Side-chain swaps in a minibinder against a bacterial phage-related protein

The target is a phage-related protein from bacteria, or possibly one domain of it: MFIVIIYEDKSGKSPVTEYIDDLDLKALTSKDSRIRLKKIYQYFELLKMYGSRAGLPASKHIEDDIWELRPTNDRFFYAYWKEDTFVILHHYIKKTQKAPRQEIEQAKRNLKDFLERSR

The starting binder is: SSLIEELIFLTEEKIEDAEKAKTEEEVKKVIEDTLKDLEKLRDDKGLTEDNLALALYIIHILQIEFEDMNKNDVVEFTKEVLKALKNIAAQ

Predicted complex (target, then binder):
Amino acid sequence: MFIVIIYEDKSGKSPVTEYIDDLDLKALTSKDSRIRLKKIYQYFELLKMYGSRAGLPASKHIEDDIWELRPTNDRFFYAYWKEDTFVILHHYIKKTQKAPRQEIEQAKRNLKDFLERSR
Amino acid sequence: SSLIEELIFLTEEKIEDAEKAKTEEEVKKVIEDTLKDLEKLRDDKGLTEDNLALALYIIHILQIEFEDMNKNDVVEFTKEVLKALKNIAAQ
Repeated sequence: MFIVIIYEDKSGKSPVTEYIDDLDLKALTSKDSRIRLKKIYQYFELLKMYGSRAGLPASKHIEDDIWELRPTNDRFFYAYWKEDTFVILHHYIKKTQKAPRQEIEQAKRNLKDFLERSR
Repeated sequence: SSLIEELIFLTEEKIEDAEKAKTEEEVKKVIEDTLKDLEKLRDDKGLTEDNLALALYIIHILQIEFEDMNKNDVVEFTKEVLKALKNIAAQ
């Protein structure tokens, strides 16, 4: 079983966590937000249980160390760190079949920052 | 035949069943039958640790995705599962 953590920037803020917290608030009055939130946590559990090994349909390797978790139309970039731990780096909402270059580059910047501060 | 080949065969049958379903009740029946058949395949086969992990992953992700899907989504998602199984088999 793997550990899944979420990237925080230098100020302790996490855009991924902020998105999830926003969905949690919206889930009080929106069935769609409740379903999305449930699916995100179910996919985090799939990553904890199986790692990236199974690949599609839950996960896809993107490039280099970057993988993508794919609950419905939410996309979470993540990478393996060490000691059976994955770090969730970045979130975006799918608009096309391929991940946009800008989102991949943001995940890479976040991974670099994480690794530099977690040494 | 191997577990992966049996999973492929079962998945292909369920795609056909889902395509033929005309009502929400028929789609629900396809979903229920798929999960039941996968559980039986898990139980009837002497599984290696790797094959068991694959079967559990497939059952788990189908349970997650089928809960909230309509007919059109069931067919498309099951085709994605089939594609993943074929990629594993080609390795």

Every structure and every effect on binding described here comes from computation, and none has been measured.

The first candidate is I64L/E65K/D68S, in the binder's third helix. Ile64 rests against target Lys39, Gln42, Tyr43 and Leu46, Glu65 engages target Lys39 and Tyr43, and Asp68 grazes target Ile35 and Lys39. The candidate ranks worse than the start and has no reliable pose. Lys65 may repel target Lys39, though the three swaps cannot be separated.

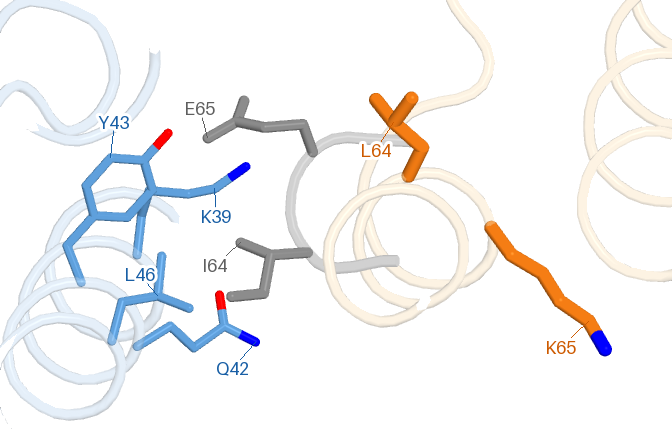
I64L/E65K overlaid on the earlier pose near target Lys39, Gln42, Tyr43 and Leu46, with old side chains gray, new ones orange and target residues blue. Here and below, any dashes link polar atoms that lie close in one sampled model; some don't hold up in repeat predictions, and the text doesn't count them.

E65A removes only the carboxylate side chain that forms a salt bridge with target Lys39 and a hydrogen bond with target Tyr43. The binder is predicted to bind more weakly, and its placement is uncertain. Alanine can make neither bond, which probably accounts for the loss.

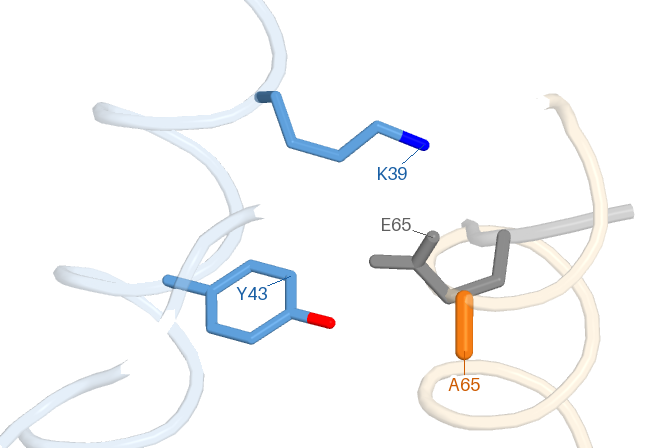
E65A beside target Lys39 and Tyr43.

H60Y/A84K changes a histidine lying against target Leu46 and Met49 and a fourth-helix alanine touching target Leu56. It underperforms in silico. Either larger side chain might crowd the interface, but there is no trustworthy pose to check.

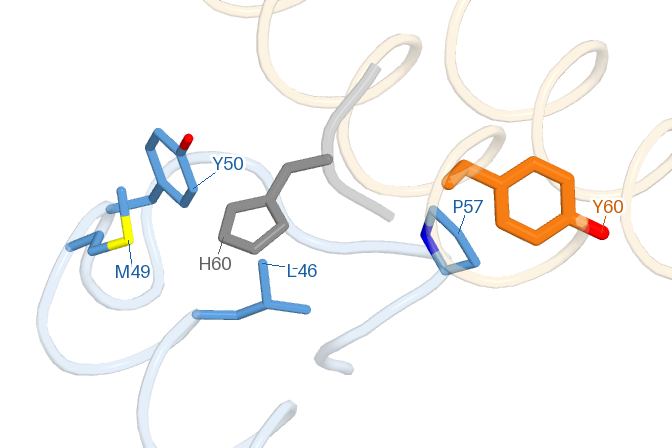
H60Y overlaid on the earlier pose near target Leu46, Met49 and Tyr50.

L56A shortens the binder's own Leu56, which only brushes target Tyr50. The modelled interface improves greatly, and this becomes the running best. Ala56 makes a backbone hydrogen bond with target Tyr50, while binder Ile64 loses its backbone bond with target Lys39. The smaller side chain may let the helix settle differently in this design.

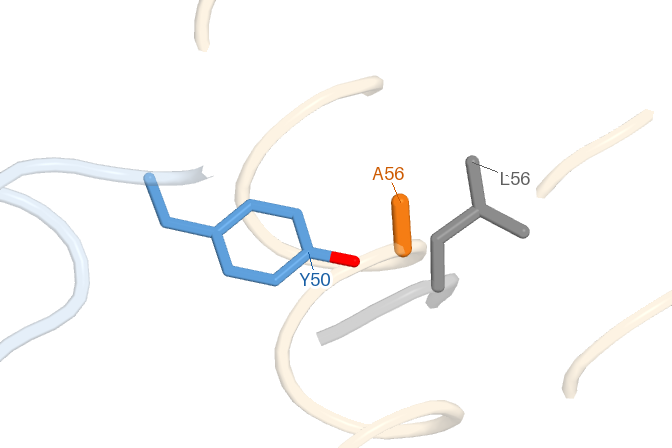
L56A beside target Tyr50.

F77M/V81Y/N87Y alters the fourth helix, where Phe77 leans on target Pro57, Val81 skims the same proline and Asn87 skims target Leu56. It ranks far worse and yields no dependable pose. Losing the ring against proline or adding two bulky tyrosines could be responsible.

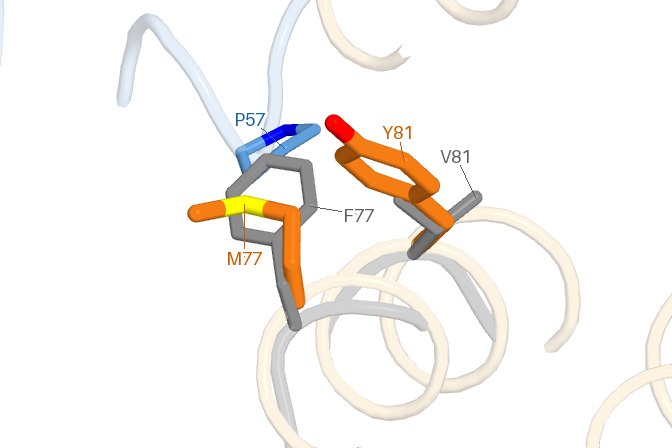
F77M/V81Y overlaid on the earlier pose near target Pro57.

I61L/E67D replaces an isoleucine touching target Leu46, Pro57 and Ala58 and a glutamate paired with target Lys38. The modelled interaction gets stronger, so both swaps are carried forward. Leu61 meets target Tyr43 and Pro57, Asp67 keeps the salt bridge, and binder Ala56 now sits against target Tyr50. Reaching Tyr43 may help, although neither swap is tested alone.

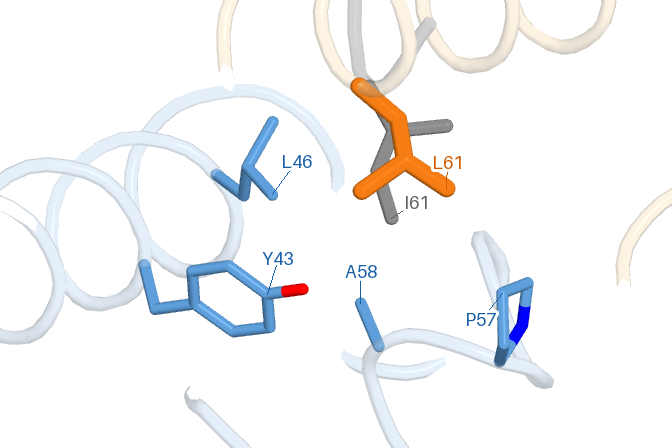
I61L among target Tyr43, Leu46, Pro57 and Ala58.

Next comes L54K/A56L/L61F. Binder Leu54 has no lasting contact, Ala56 engages target Tyr50, and Leu61 touches target Tyr43 and Pro57. The modelled interface deteriorates. Phe61 adds target Ala58 and Lys54 grazes target Arg53, but the backbone bond to Tyr50 disappears. Binder His60 also leaves target Leu46 and Met49, and binder Ala84 leaves target Leu56. These losses may outweigh the gains.

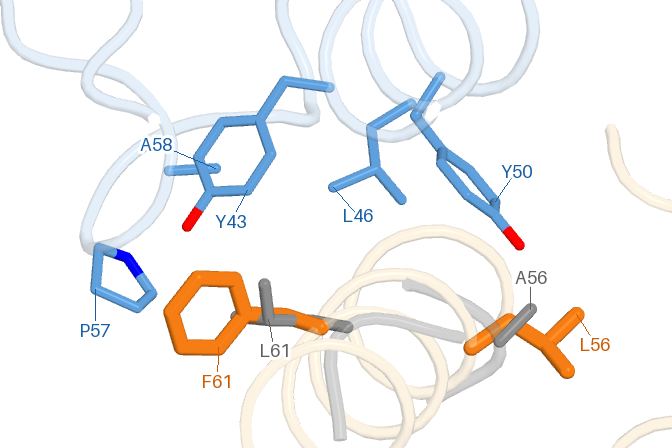
A56L/L61F near target Tyr43, Tyr50, Pro57 and Ala58.

D37I/A56L/L61F repeats two of those swaps and adds one at Asp37, a second-helix residue with no regular target partner. It outperforms the running best in silico and replaces it. Phe61 again covers target Tyr43, Pro57 and Ala58, but this time binder His60 keeps its packing and binder Tyr57 gains target Leu56 and Pro57. Ile37 finds no partner either, so the contacts do not explain its role.

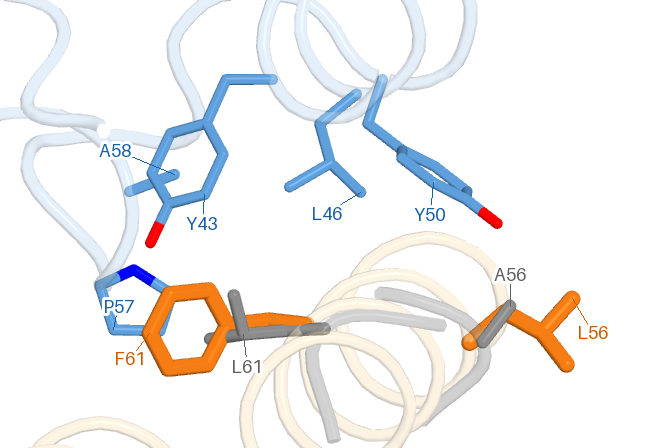
A56L/L61F with target Tyr43, Leu46, Tyr50 and Pro57.

L54K now comes alone, at a leucine that still makes no stable contact. The binder is predicted to bind more tightly, and the swap stays. Binder Lys54 and Ala53 both lie against target Arg53, while binder Tyr57 trades target Leu56 and Pro57 for Gly55. Lysine and arginine are both positive, so the benefit presumably comes from packing or a shift of the helix. The same swap appeared in a lower-ranked combination, which shows how little a group result says about each member.

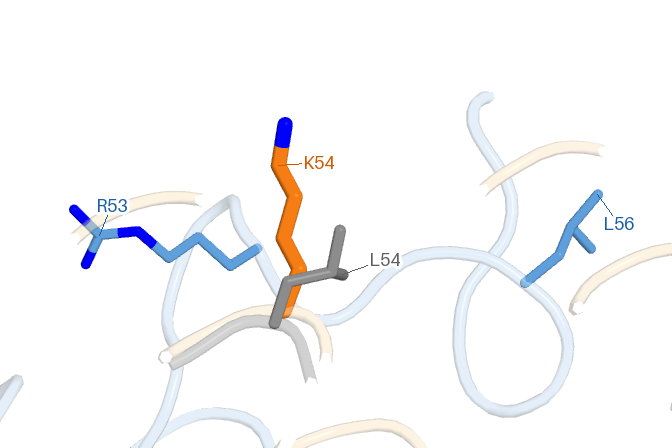
L54K near target Arg53 and Leu56.

Y57L/F61Y/D68E changes three contacting residues. Binder Tyr57 nestles among target Leu46, Tyr50, Ala54, Gly55 and Ala58, hydrogen bonding to the backbone of the last two. Phe61 covers target Tyr43, Pro57 and Ala58, and Asp68 pairs with target Lys39. The candidate ranks far worse. Tyr61 and Glu68 keep their partners, whereas Leu57 still packs but has no hydroxyl for the loop backbone, making it the likeliest cause.

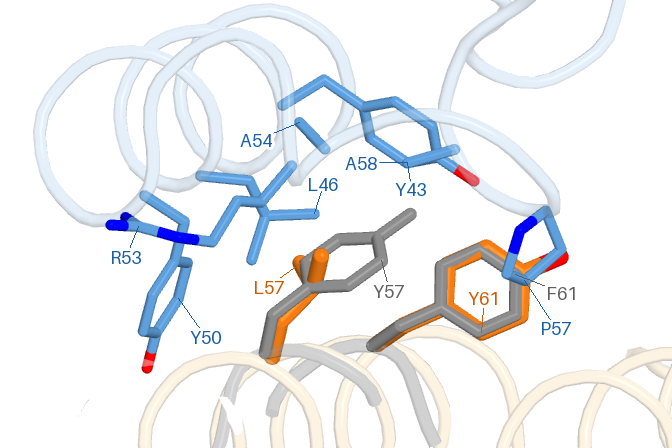
Y57L/F61Y among target Tyr43, Tyr50, Ala54, Pro57 and Ala58.

In A53F/L56K/E65D, the outgoing alanine touches target Arg53, the leucine brushes target Tyr50, and the glutamate bonds to target Lys39 and Tyr43. The modelled interaction gets much weaker. Phe53 spreads over target Tyr50, Arg53 and Ala54, and Lys56 remains peripheral. Asp65 retains the salt bridge but loses Tyr43, suggesting that the shorter acid is part of the problem.

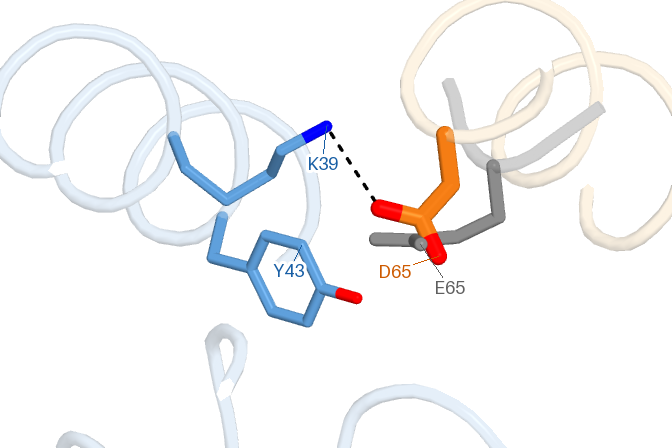
E65D beside target Lys39 and Tyr43.

E65D by itself shortens that partner of target Lys39 and Tyr43 by one carbon. It underperforms badly in silico, with no reliable pose. Because the charge is unchanged, glutamate's reach appears to matter.

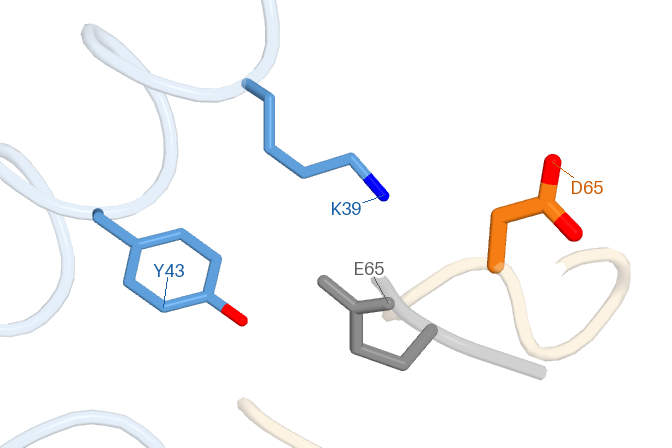
E65D overlaid on the earlier pose near target Lys39 and Tyr43.

Y57L/I64Y replaces both the tyrosine bonded to the target loop and the isoleucine resting on target Gln42 and Leu46. Predicted binding is far weaker, and the binder cannot be placed with confidence. The missing hydroxyl is again a suspect, and a ring at position 64 may add crowding.

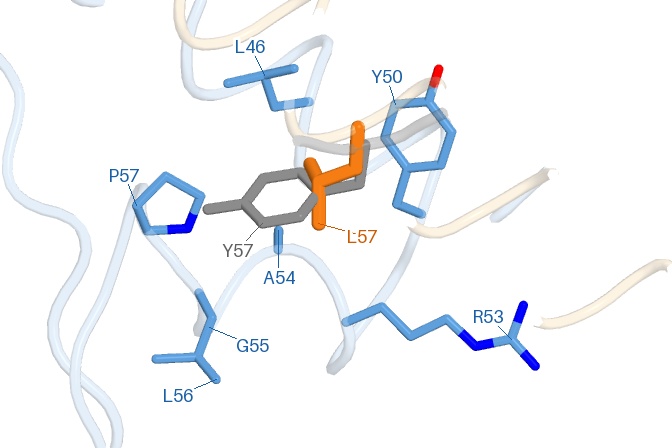
Y57L among target Leu46, Tyr50, Ala54 and Gly55.

F61V puts a small branched side chain in place of the ring spanning target Tyr43, Pro57 and Ala58. The modelled interface deteriorates sharply. Val61 touches only target Leu46 and Pro57, and binder Asp50, Ala53 and Lys54 all lose target Arg53. Valine seems too short to fill this space, and the effect spreads along the helix.

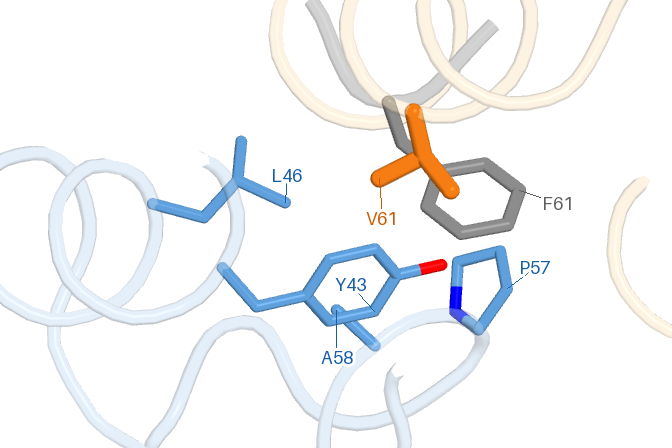
F61V among target Tyr43, Leu46, Pro57 and Ala58.

E65D/E80V changes the glutamate facing target Lys39 and Tyr43 and a fourth-helix glutamate lying on target Leu56. It ranks far worse, with the pose left unresolved. E65D alone causes a large drop, so little can be inferred about Val80.

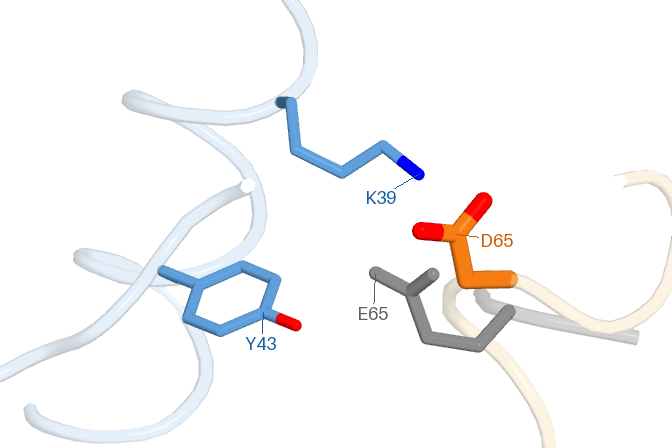
E65D superimposed on the earlier pose beside target Lys39 and Tyr43.

A53I/H60Q alters the alanine against target Arg53 and the histidine that touches target Leu46, Met49 and Tyr50 and hydrogen bonds to that tyrosine. The modelled interaction gets weaker. Gln60 preserves the hydrogen bond but loses Met49, Ile53 merely skims Tyr50, and neither it nor binder Lys54 holds target Arg53. Thinner packing at either site could explain the result.

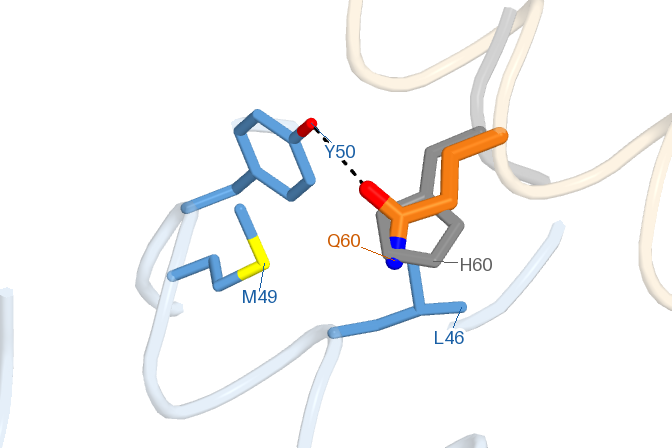
H60Q beside target Leu46, Met49 and Tyr50.

E24K/I58F/N87K changes one residue in each of the second, third and fourth helices, none in steady contact with the target. It ranks better and becomes the running best. The lysines make no lasting contact, Phe58 lightly touches target Leu56, and binder Tyr57 gains a hydrogen bond to that leucine's backbone. Phe58 may help seat its neighbor, but the added positive charge could also contribute.

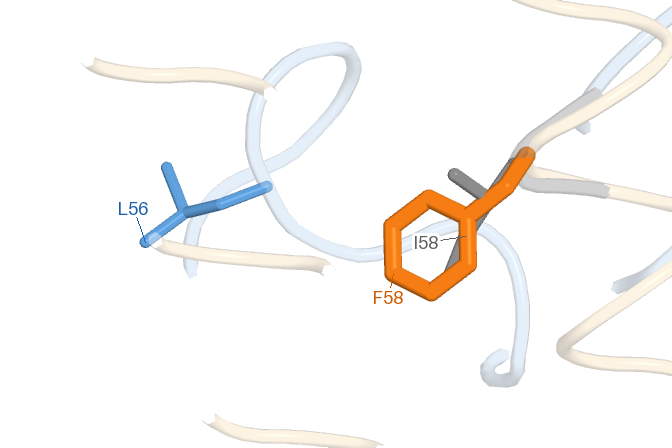
I58F beside target Leu56.

I64T introduces a smaller, polar residue where isoleucine meets target Gln42 and Leu46. The binder is predicted to bind much more weakly. Thr64 keeps only Gln42, binder Tyr57 also loses target Leu46, and binder Asp50 and Ala53 part from target Arg53. New contacts with the target loop do not compensate, so nonpolar cover over Leu46 probably matters.

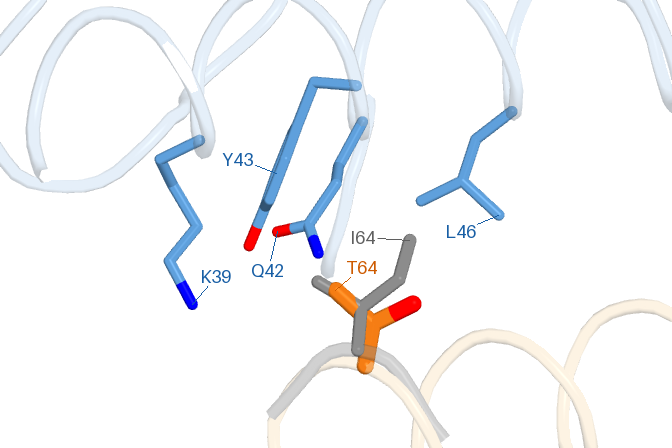
I64T among target Lys39, Gln42, Tyr43 and Leu46.

The best design overall therefore carries E24K/D37I/L54K/I58F/I61F/E67D/N87K, with binder position 56 back at leucine. It ranks far better than the start and has a confidently predicted interface.

Its sequence is: SSLIEELIFLTEEKIEDAEKAKTKEEVKKVIEDTLKILEKLRDDKGLTEDNLAKALYFIHFLQIEFDDMNKNDVVEFTKEVLKALKKIAAQ

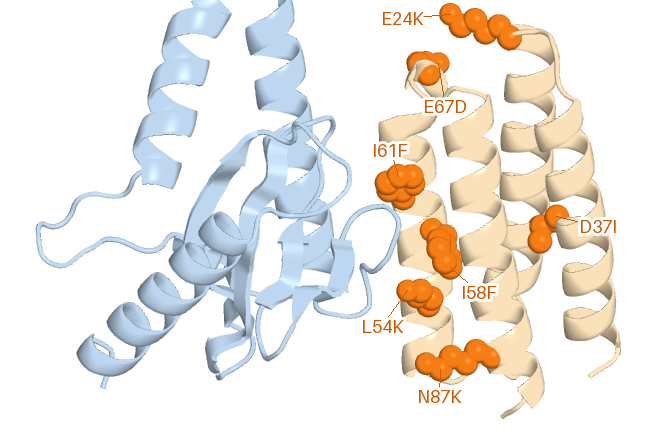
The final complex, with the target pale blue, the binder pale orange and side chains that differ from the start as orange spheres.

Against this target, the predictions favor an interface carried by the binder's third helix. They favor tyrosine at 57, bonding to the backbone of target Gly55, Leu56 and Ala58, and phenylalanine at 61, spanning target Tyr43, Pro57 and Ala58. Isoleucine suits position 64, over target Leu46, and glutamate suits 65, where it reaches both target Lys39 and Tyr43. Single swaps support the choices at 61, 64 and 65, while the case for 57 rests on combined swaps and contacts.

Around this core, the models favor lysine at binder position 54 and retain binder His60 against target Leu46 and Tyr50, binder Asp50 and Ala53 against target Arg53, and binder Asp68 paired with target Lys39. From the fourth helix, Phe77 and Glu80 rest on the target loop. The predictions argue against shortening or neutralizing the acid at 65, shrinking 61 to valine, placing a small polar residue at 64 or giving up the tyrosine at 57. More tentatively, they disfavor extra bulk at binder positions 53, 81 and 84.